Researcher: The target is the septum site-determining protein MinC from Burkholderiaceae: MAPEQASEPVPVSNQPGGQTLVIDRPLRSGQQIYAKGDLVVLAPVSHGAEIIAEGNIHIYAPLRGRALAGVHGNHDARIFCTCLEPELISIAGIYRTTENPLPADVLGKAVQIRLEEEKLMIEPLRLT

The starting design is a 63-residue minibinder: QPEDYRVHPFDLEFKGKQYLIHAYPLRGRARFFAIDKKTGDLVTISKKMLKKARKTAKELGYL

In silico complex, binder last:
Amino acid sequence: MAPEQASEPVPVSNQPGGQTLVIDRPLRSGQQIYAKGDLVVLAPVSHGAEIIAEGNIHIYAPLRGRALAGVHGNHDARIFCTCLEPELISIAGIYRTTENPLPADVLGKAVQIRLEEEKLMIEPLRLT
Amino acid sequence: QPEDYRVHPFDLEFKGKQYLIHAYPLRGRARFFAIDKKTGDLVTISKKMLKKARKTAKELGYL
């Protein structure tokens, strides 16, 4: 049995349920963020870091770790990312790992991620 | 080959508390995170809790 690496939740203070949590520091391997509402991340999410939200996730930096939105079954949750290089993406318990490479038109690009008929749709954004 | 997977969270009692456990496979390993059902907060999973969560996930057919 391979050992499981335990993730370390990053303490969040003064977050009322449903409010947007904003994280403005880089997340390192082994760190976890959990938002009871939407989550906005303004710094890189490293390989091995994990960001989790009950609502939407907005990442204005490279996502190289794991992002899980709508974790209590909100199929309408979305993930927005300016540089998509993830280990894993998920919405409402539907997830995709990148053990199969992402298409070149979305890898490293600005995207939105949403569910359509229980499939993760990764769609490029035109930011310029 | 399937690109997207569905995994359902499951309930776990541990040391008198109720948790919602999310489990998902990544690179041939199972990864877990746990929410305290009373507070709604993410909790750190101890080694013993992890062993019980993994056993439960296997019994449910998720691993």
């Amino acid at each position: 049995m391979a050992p499981e690496q335990a993730s370390e939740p990053v303490p969040v203070s003064n977050q009322p349920g449903g409010q947007t949590l904003v994280i403005d520091r880089p997340l390192r391997s082994g760190q976890q963020i959990y938002a009871k509402g939407d989550l906005v991340v303004l710094a890189p999410v490293s390989h091995g870091a994990e960001i989790i939200a009950e609502g939407n996730i907005h990442i204005y930096a490279p996502l190289r770790g794991r992002a899980l939105a709508g974790v209590h079954g909100n199929h309408d949750a979305r993930i927005f990312c300016t540089c998509l290089e993830p280990e894993l993406i998920s919405i409402a318990g539907i997830y995709r790992t990148t053990e199969n490479p992402l298409p070149a038109d979305v890898l490293g690009k600005a995207v939105q991620i949403r569910l359509e008929e229980e499939k993760l749709m990764i769609e490029p954004l035109r930011l310029t | 080959q399937p690109e997207d997977y569905r995994v359902h969270p499951f309930d776990l009692e541990f040391k008198g508390k109720q948790y919602l456990i999310h489990a998902y496979p990544l690179r041939g390993r199972a990864r877990f995170f746990a929410i305290d059902k009373k507070t709604g907060d993410l909790v750190t999973i101890s080694k013993k809790m992890l062993k019980k969560a993994r056993k439960t996930a296997k019994e449910l057919g998720y691993l």

Where do they meet?

Modeller: Mostly along the target's strands. The binder's N-terminal loop runs beside target G93 to R96, its central strands face target E50, I52, R66, L68 and L88, and a later loop reaches target Q32, Y34 and K36. All structures and outcomes here are computed, and none has been tested by experiment.

Researcher: Give me a verdict on the binder mutations E3Q, H22I and R54N together: tighter, looser or the same?

Modeller: Much looser, by prediction. Binder position 3 only grazes target Y95 and R96 either way, I22 largely gives up the histidine's contact with target V71, and N54 newly meets target P3. These small shifts don't explain so large a drop.

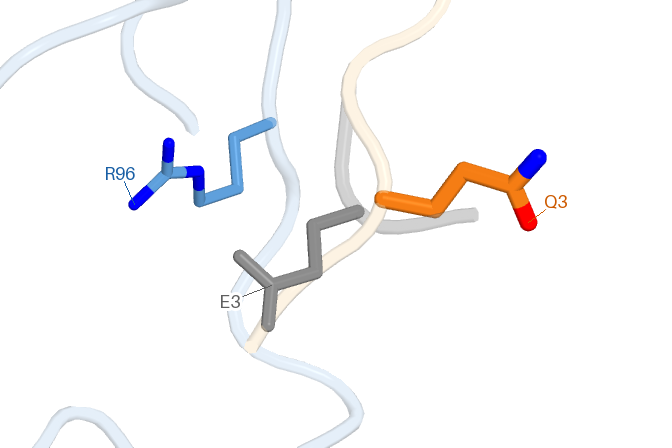
E3Q beside target R96, with the old side chain gray, the new one orange and the target's residues blue. Only one of the repeated predictions is pictured each time, with dashes for its possible hydrogen bonds; the discussion ignores those that don't recur across predictions.

Researcher: Is a variant with V7I, Y24R and R27F expected to increase affinity?

Modeller: No, a large decrease is expected, and the binder cannot be placed reliably, so its new contacts are unknown. Originally, binder V7 pairs backbones with target G93, binder R27 forms a salt bridge with target E87, and binder Y24 hydrogen-bonds to target E50 and R66 while resting against L68, L88 and Y95. Arginine at 24 might be repelled by target R66, but any of the mutations could contribute.

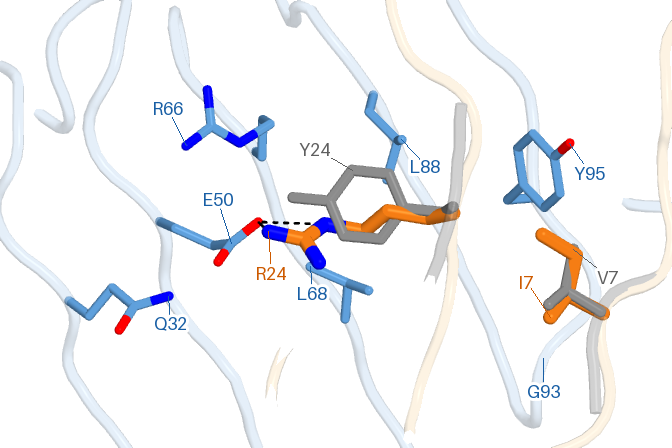
Y24R and V7I, with target E50, R66, L68, L88, G93 and Y95.

Researcher: Would Y24S with G40N hurt the binder's grip?

Modeller: Yes, modelled binding weakens sharply. Of the tyrosine's partners, binder S24 keeps only target Y95, and binder R27 loses its links to target E87 and E99. Binder N40 gains hydrogen bonds to target E54 and H72. Serine is probably too short to replace a ring that both covers nonpolar surface and carries a hydroxyl to distant polar groups.

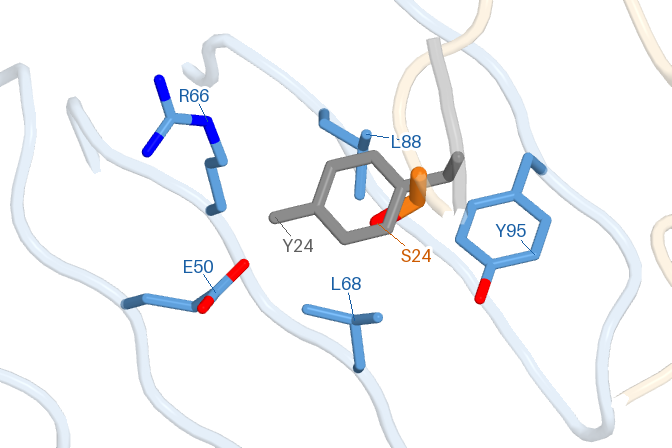
Y24S, with target E50, R66, L68, L88 and Y95.

Researcher: Tighter, looser or unchanged with Y5N, R6Y and R29Y?

Modeller: The prediction is far looser. Binder N5 retains the backbone pairing with target Y95, and position 29 has no lasting contact before or after. Binder Y6 stays against target I94 but cannot make the arginine's salt bridge to E118. Nearby, binder D4 and V7 lose their bonds to target R96 and G93, suggesting that the whole loop is unsettled.

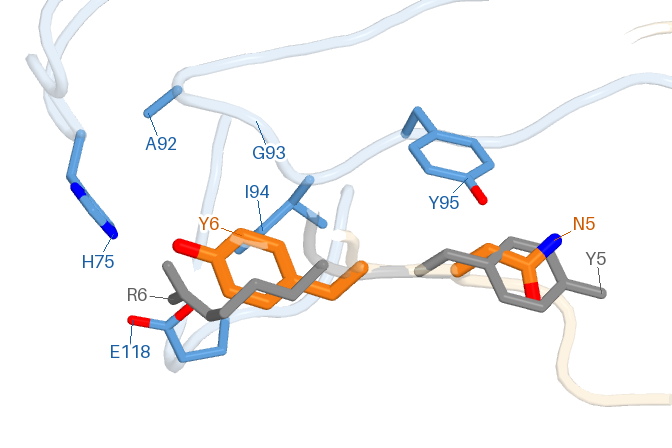
R6Y and Y5N, with target G93, I94, Y95 and E118.

Researcher: Should D4L, R6Y and L50F raise affinity?

Modeller: No, a decrease is expected. Binder L4 still touches target L120, but loses the aspartate's hydrogen bond to that backbone, its I94 contact and its salt bridge to R96. Binder Y6 trades target I94 and E118 for G93, while binder F50 picks up target E4. The loop seems to give up polar bonds for too little packing.

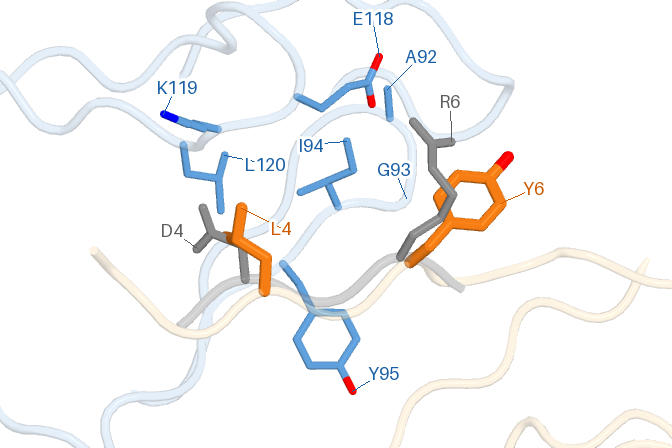
D4L and R6Y, with target G93, I94, E118 and L120.

Researcher: Would the L26Y and A30V variant weaken the hold?

Modeller: Yes, greatly, in the prediction. Binder residue 26 keeps target R66 but shifts from T97 to E87, and binder R27 loses its salt bridge to that glutamate. The larger ring may crowd this corner. Position 30 makes no stable target contact either way, though valine could affect the binder's own strand.

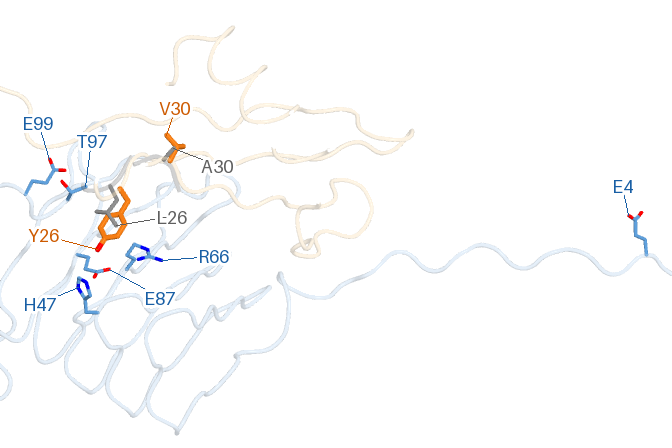
L26Y and A30V, with target R66, E87, T97 and E99.

Researcher: What is the verdict on Y5H with Y24I?

Modeller: Predicted binding is much looser, with no trustworthy placement to read contacts from. The mutations replace the binder tyrosines that both lean on target Y95. Isoleucine at 24 has no hydroxyl for target E50 and R66, a plausible cost, although Y5H may share the blame.

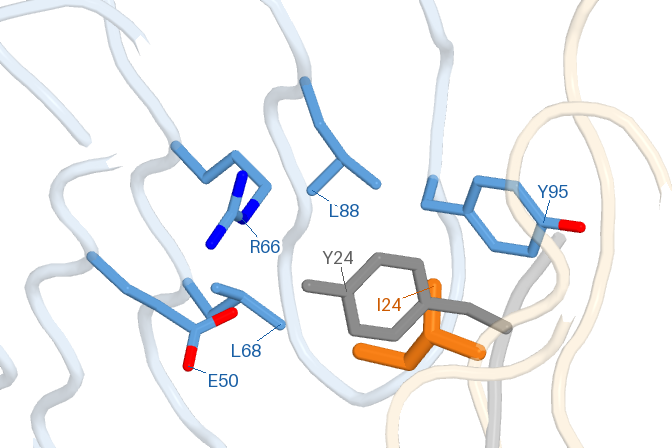
Y24I, with target E50, R66, L68, L88 and Y95.

Researcher: Are P25M and I45V expected to increase affinity?

Modeller: Yes, a large increase is expected. Binder P25 only skims target L88 and T97, whereas M25 hydrogen-bonds through its backbone to target Y95. Proline lacks an amide hydrogen and constrains a strand, so removing it may be what allows this bond. Binder V45 merely brushes target A6, but its share isn't isolated. Binder V7 also settles against target G93, while binder H22 and Y24 release target V71 and L68. This becomes the working design.

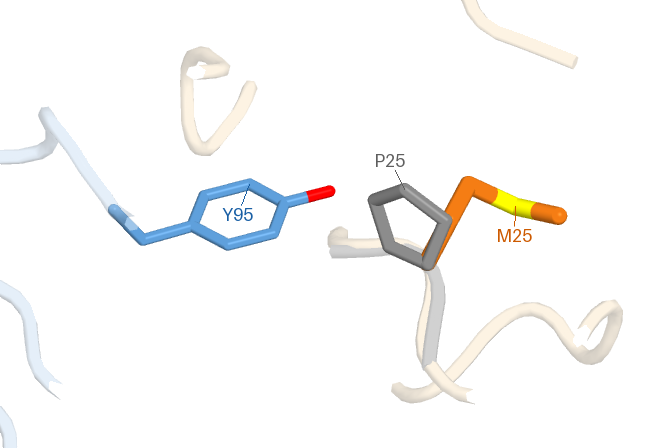
P25M beside target Y95.

Researcher: Would adding R27S, F33Y and T44Y hurt its grip?

Modeller: Yes, predicted binding falls steeply. Binder S27 loses the arginine's bonds to target E87 and E99. Binder Y33 keeps target I52 and L68 and adds V71, while binder Y44, replacing a nearly idle threonine, engages target Q32 and Y34. However, binder Y24 and I35 let go of target R66 and Y34 respectively, so the new contacts may come at the expense of established ones.

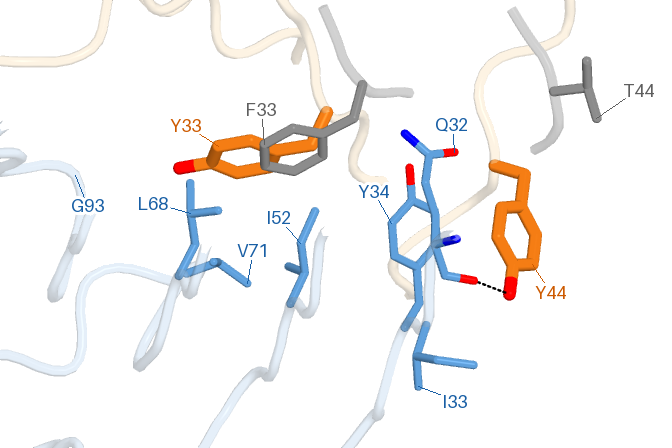
F33Y and T44Y, with target Q32, Y34, I52, L68 and V71.

Researcher: How do D4F, I21L and R27K compare: tighter, looser or the same?

Modeller: Tighter, as modelled. Binder F4 gives up the aspartate's polar bonds but spreads across target I94, R96, K119 and L120. A broad ring suits those aliphatic residues and the hydrocarbon stems of arginine and lysine. Binder E3 now supplies a salt bridge to target R96. Binder K27 keeps target E99 without the E87 bridge, and position 21 stays off the interface. F4 is the likeliest contributor, though it isn't isolated. The working design takes all three mutations.

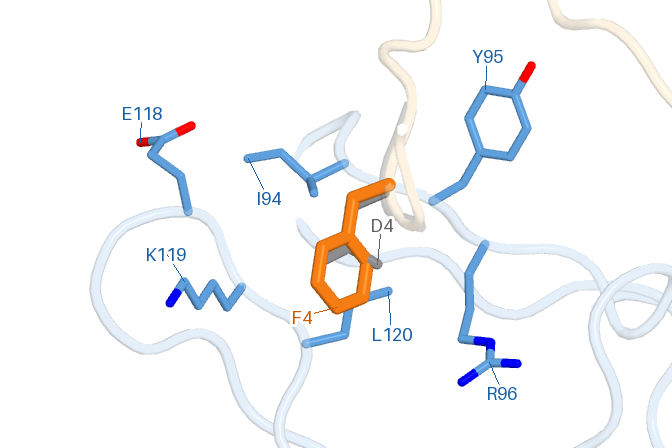
D4F, with target I94, R96, K119 and L120.

Researcher: Would you expect higher affinity from F4Y, R6A and R54E?

Modeller: No, much lower. Binder Y4 has only glancing contact with target I94 and Y95, A6 loses the bridge to target E118, and binder E3 loses target R96. Position 54 remains out of contact. The loop appears to loosen, but no single mutation can be blamed.

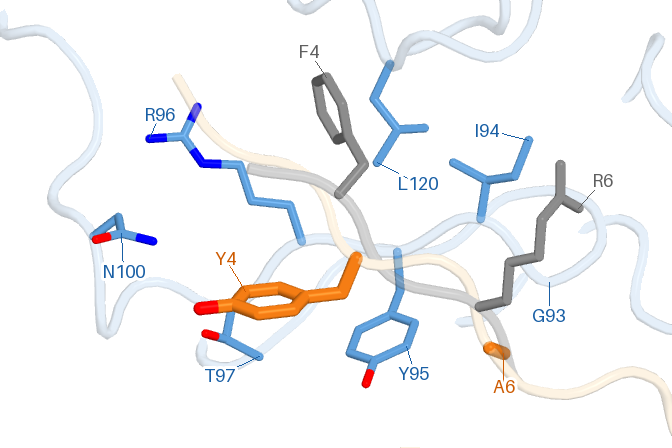
F4Y and R6A, with target I94, Y95, R96 and L120.

Researcher: Do F4I, M25F and I35E harm binding?

Modeller: Yes, they are predicted to weaken it greatly. Binder I4 hardly reaches the patch that phenylalanine covers, while F25 preserves the backbone bond to target Y95. Binder E35 swaps packing against target Y34 for hydrogen bonds to Y34 and H72, but sits near negatively charged target E54. Lost packing and repulsion could both matter.

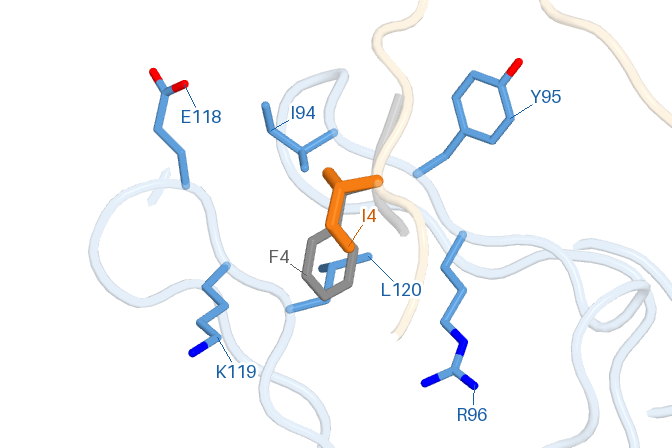
F4I, with target I94, R96, K119 and L120.

Researcher: Your verdict on Y5E, R29Y and L42Q?

Modeller: Far looser in the model. Binder E5 keeps its contacts with target Y95, and Y29 loses just a faint touch on target A2. Binder Q42 stays against target Q32 and Y34, exchanging P9 for V12, with which it pairs backbones. Binder L26 slips off target E87. The contacts don't account well for a loss this size.

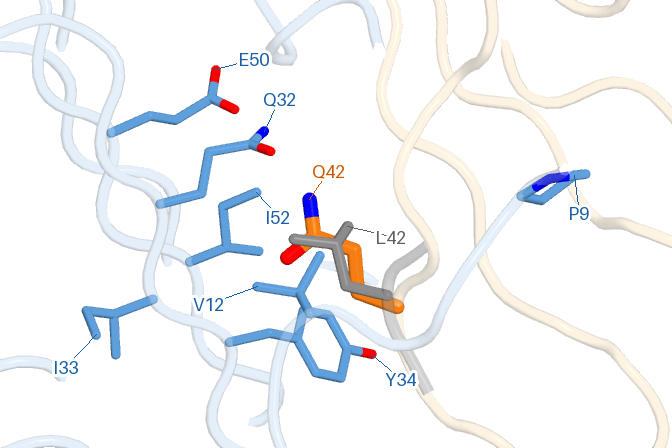
L42Q, with target P9, V12, Q32 and Y34.

Researcher: Is R6Q with D41P expected to improve affinity?

Modeller: No, a large decrease is expected. Each mutation removes a salt bridge, binder 6 to target E118 and binder 41 to target K36, and neither replacement makes a firm contact. Proline may also distort its loop.

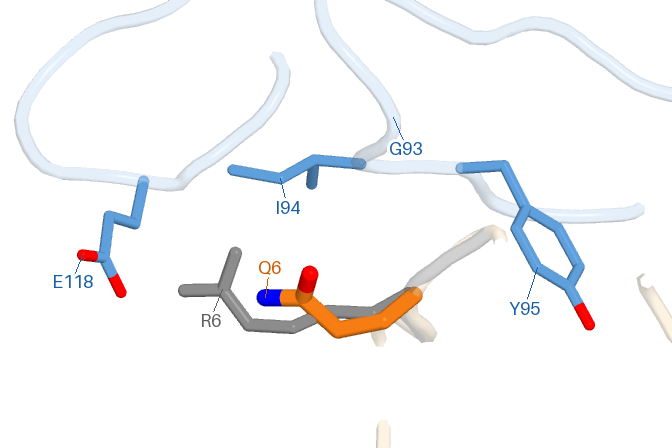
R6Q, with target G93, I94, Y95 and E118.

Researcher: Would E3I, F4Y and T44E cost any grip?

Modeller: No, predicted binding holds about steady. Binder I3 loses the bridge to target R96, and position 44 goes from marginal contact to none. Here binder Y4 keeps the phenylalanine's whole patch and adds a hydrogen bond to the target L120 backbone. Tyrosine can therefore fit, and its earlier poor showing probably depends on the accompanying mutations. The working design is unchanged.

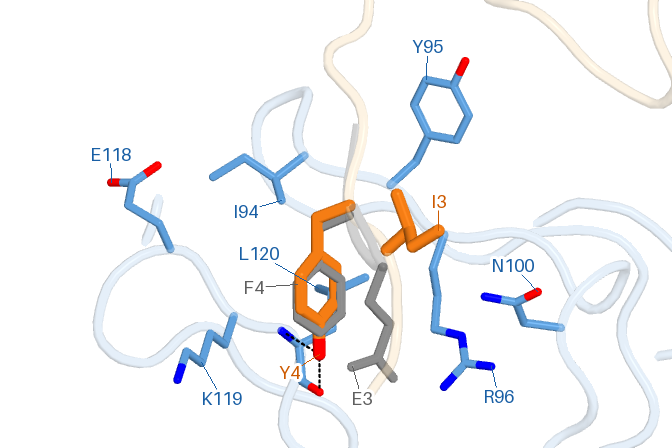
F4Y and E3I, with target I94, R96, K119 and L120.

Researcher: Tighter, looser or the same with R6T and R29M?

Modeller: About the same, by prediction. Binder T6 loses the bridge to target E118, while binder M29 gains contact with target P3. Unless that compensates, the bridge is dispensable, which shifts suspicion toward the other mutations in earlier position 6 variants, such as D41P. Neither mutation is kept.

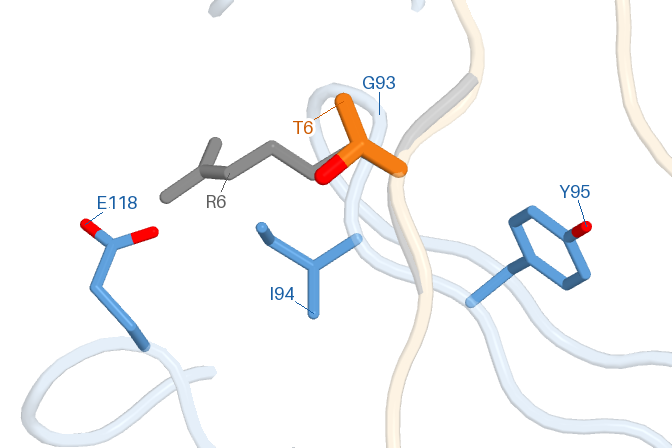
R6T, with target G93, I94, Y95 and E118.

Researcher: Should I35S and L42V increase affinity?

Modeller: No, the expected drop is large. Binder S35 nearly loses target Y34, and binder V42 keeps Y34 but no longer reaches target P9 or Q32. Both side chains shrink, probably leaving the target's aromatic ring poorly covered.

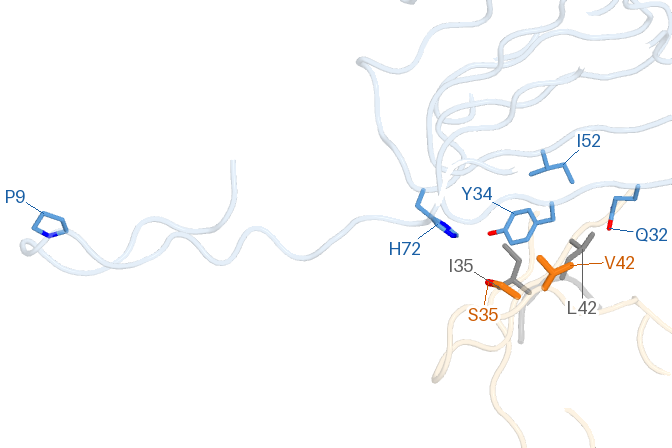
L42V and I35S, with target P9, Q32 and Y34.

Researcher: Would P2V with I35E hurt the grip?

Modeller: Yes, modelled binding weakens. Binder V2 gains contact with target R96 as binder E3 loses its bridge there. Binder E35 stays against target Y34 and hydrogen-bonds to it and H72, yet again lies close to E54. Both variants with this glutamate fare worse, consistent with repulsion outweighing the new bonds.

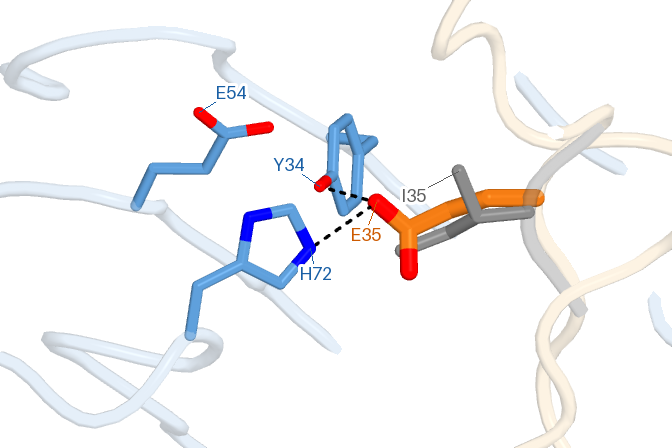
I35E, with target Y34, E54 and H72.

Researcher: Which design comes out best overall?

Modeller: The working design, carrying D4F, I21L, P25M, R27K and I45V. Its interface is confidently modelled, and its predicted binding is far better than the starting design's: QPEFYRVHPFDLEFKGKQYLLHAYMLKGRARFFAIDKKTGDLVTVSKKMLKKARKTAKELGYL

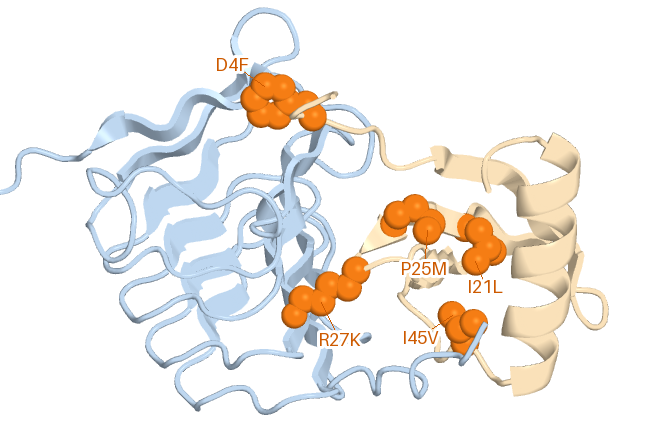
The final complex, with the target pale blue, the binder pale orange and the side chains that differ from the start as orange spheres.

Researcher: What does this target want from a binder?

Modeller: The predictions favor an aromatic ring at binder position 4, covering target I94, R96, K119 and L120, followed by backbone pairing from binder 5 and 7 to target Y95 and G93. They favor tyrosine at binder 24, reaching target E50 and R66, and a residue at 25 whose backbone can bond to target Y95, as methionine's does. The best design also has leucine at 26, a long basic residue at 27 beside target E99, and phenylalanine at 33 against target I52 and L68. Around target Y34, the preference is for sizeable hydrophobic residues at binder 35 and 42, with aspartate at 41 facing target K36.

The salt bridges from binder 3 and 6 look more negotiable. The predictions argue against replacing binder Y24, keeping proline at 25, shrinking the side chains around target Y34, or placing a negative charge near target E54. Since every variant combines mutations, these preferences for individual positions remain inferences.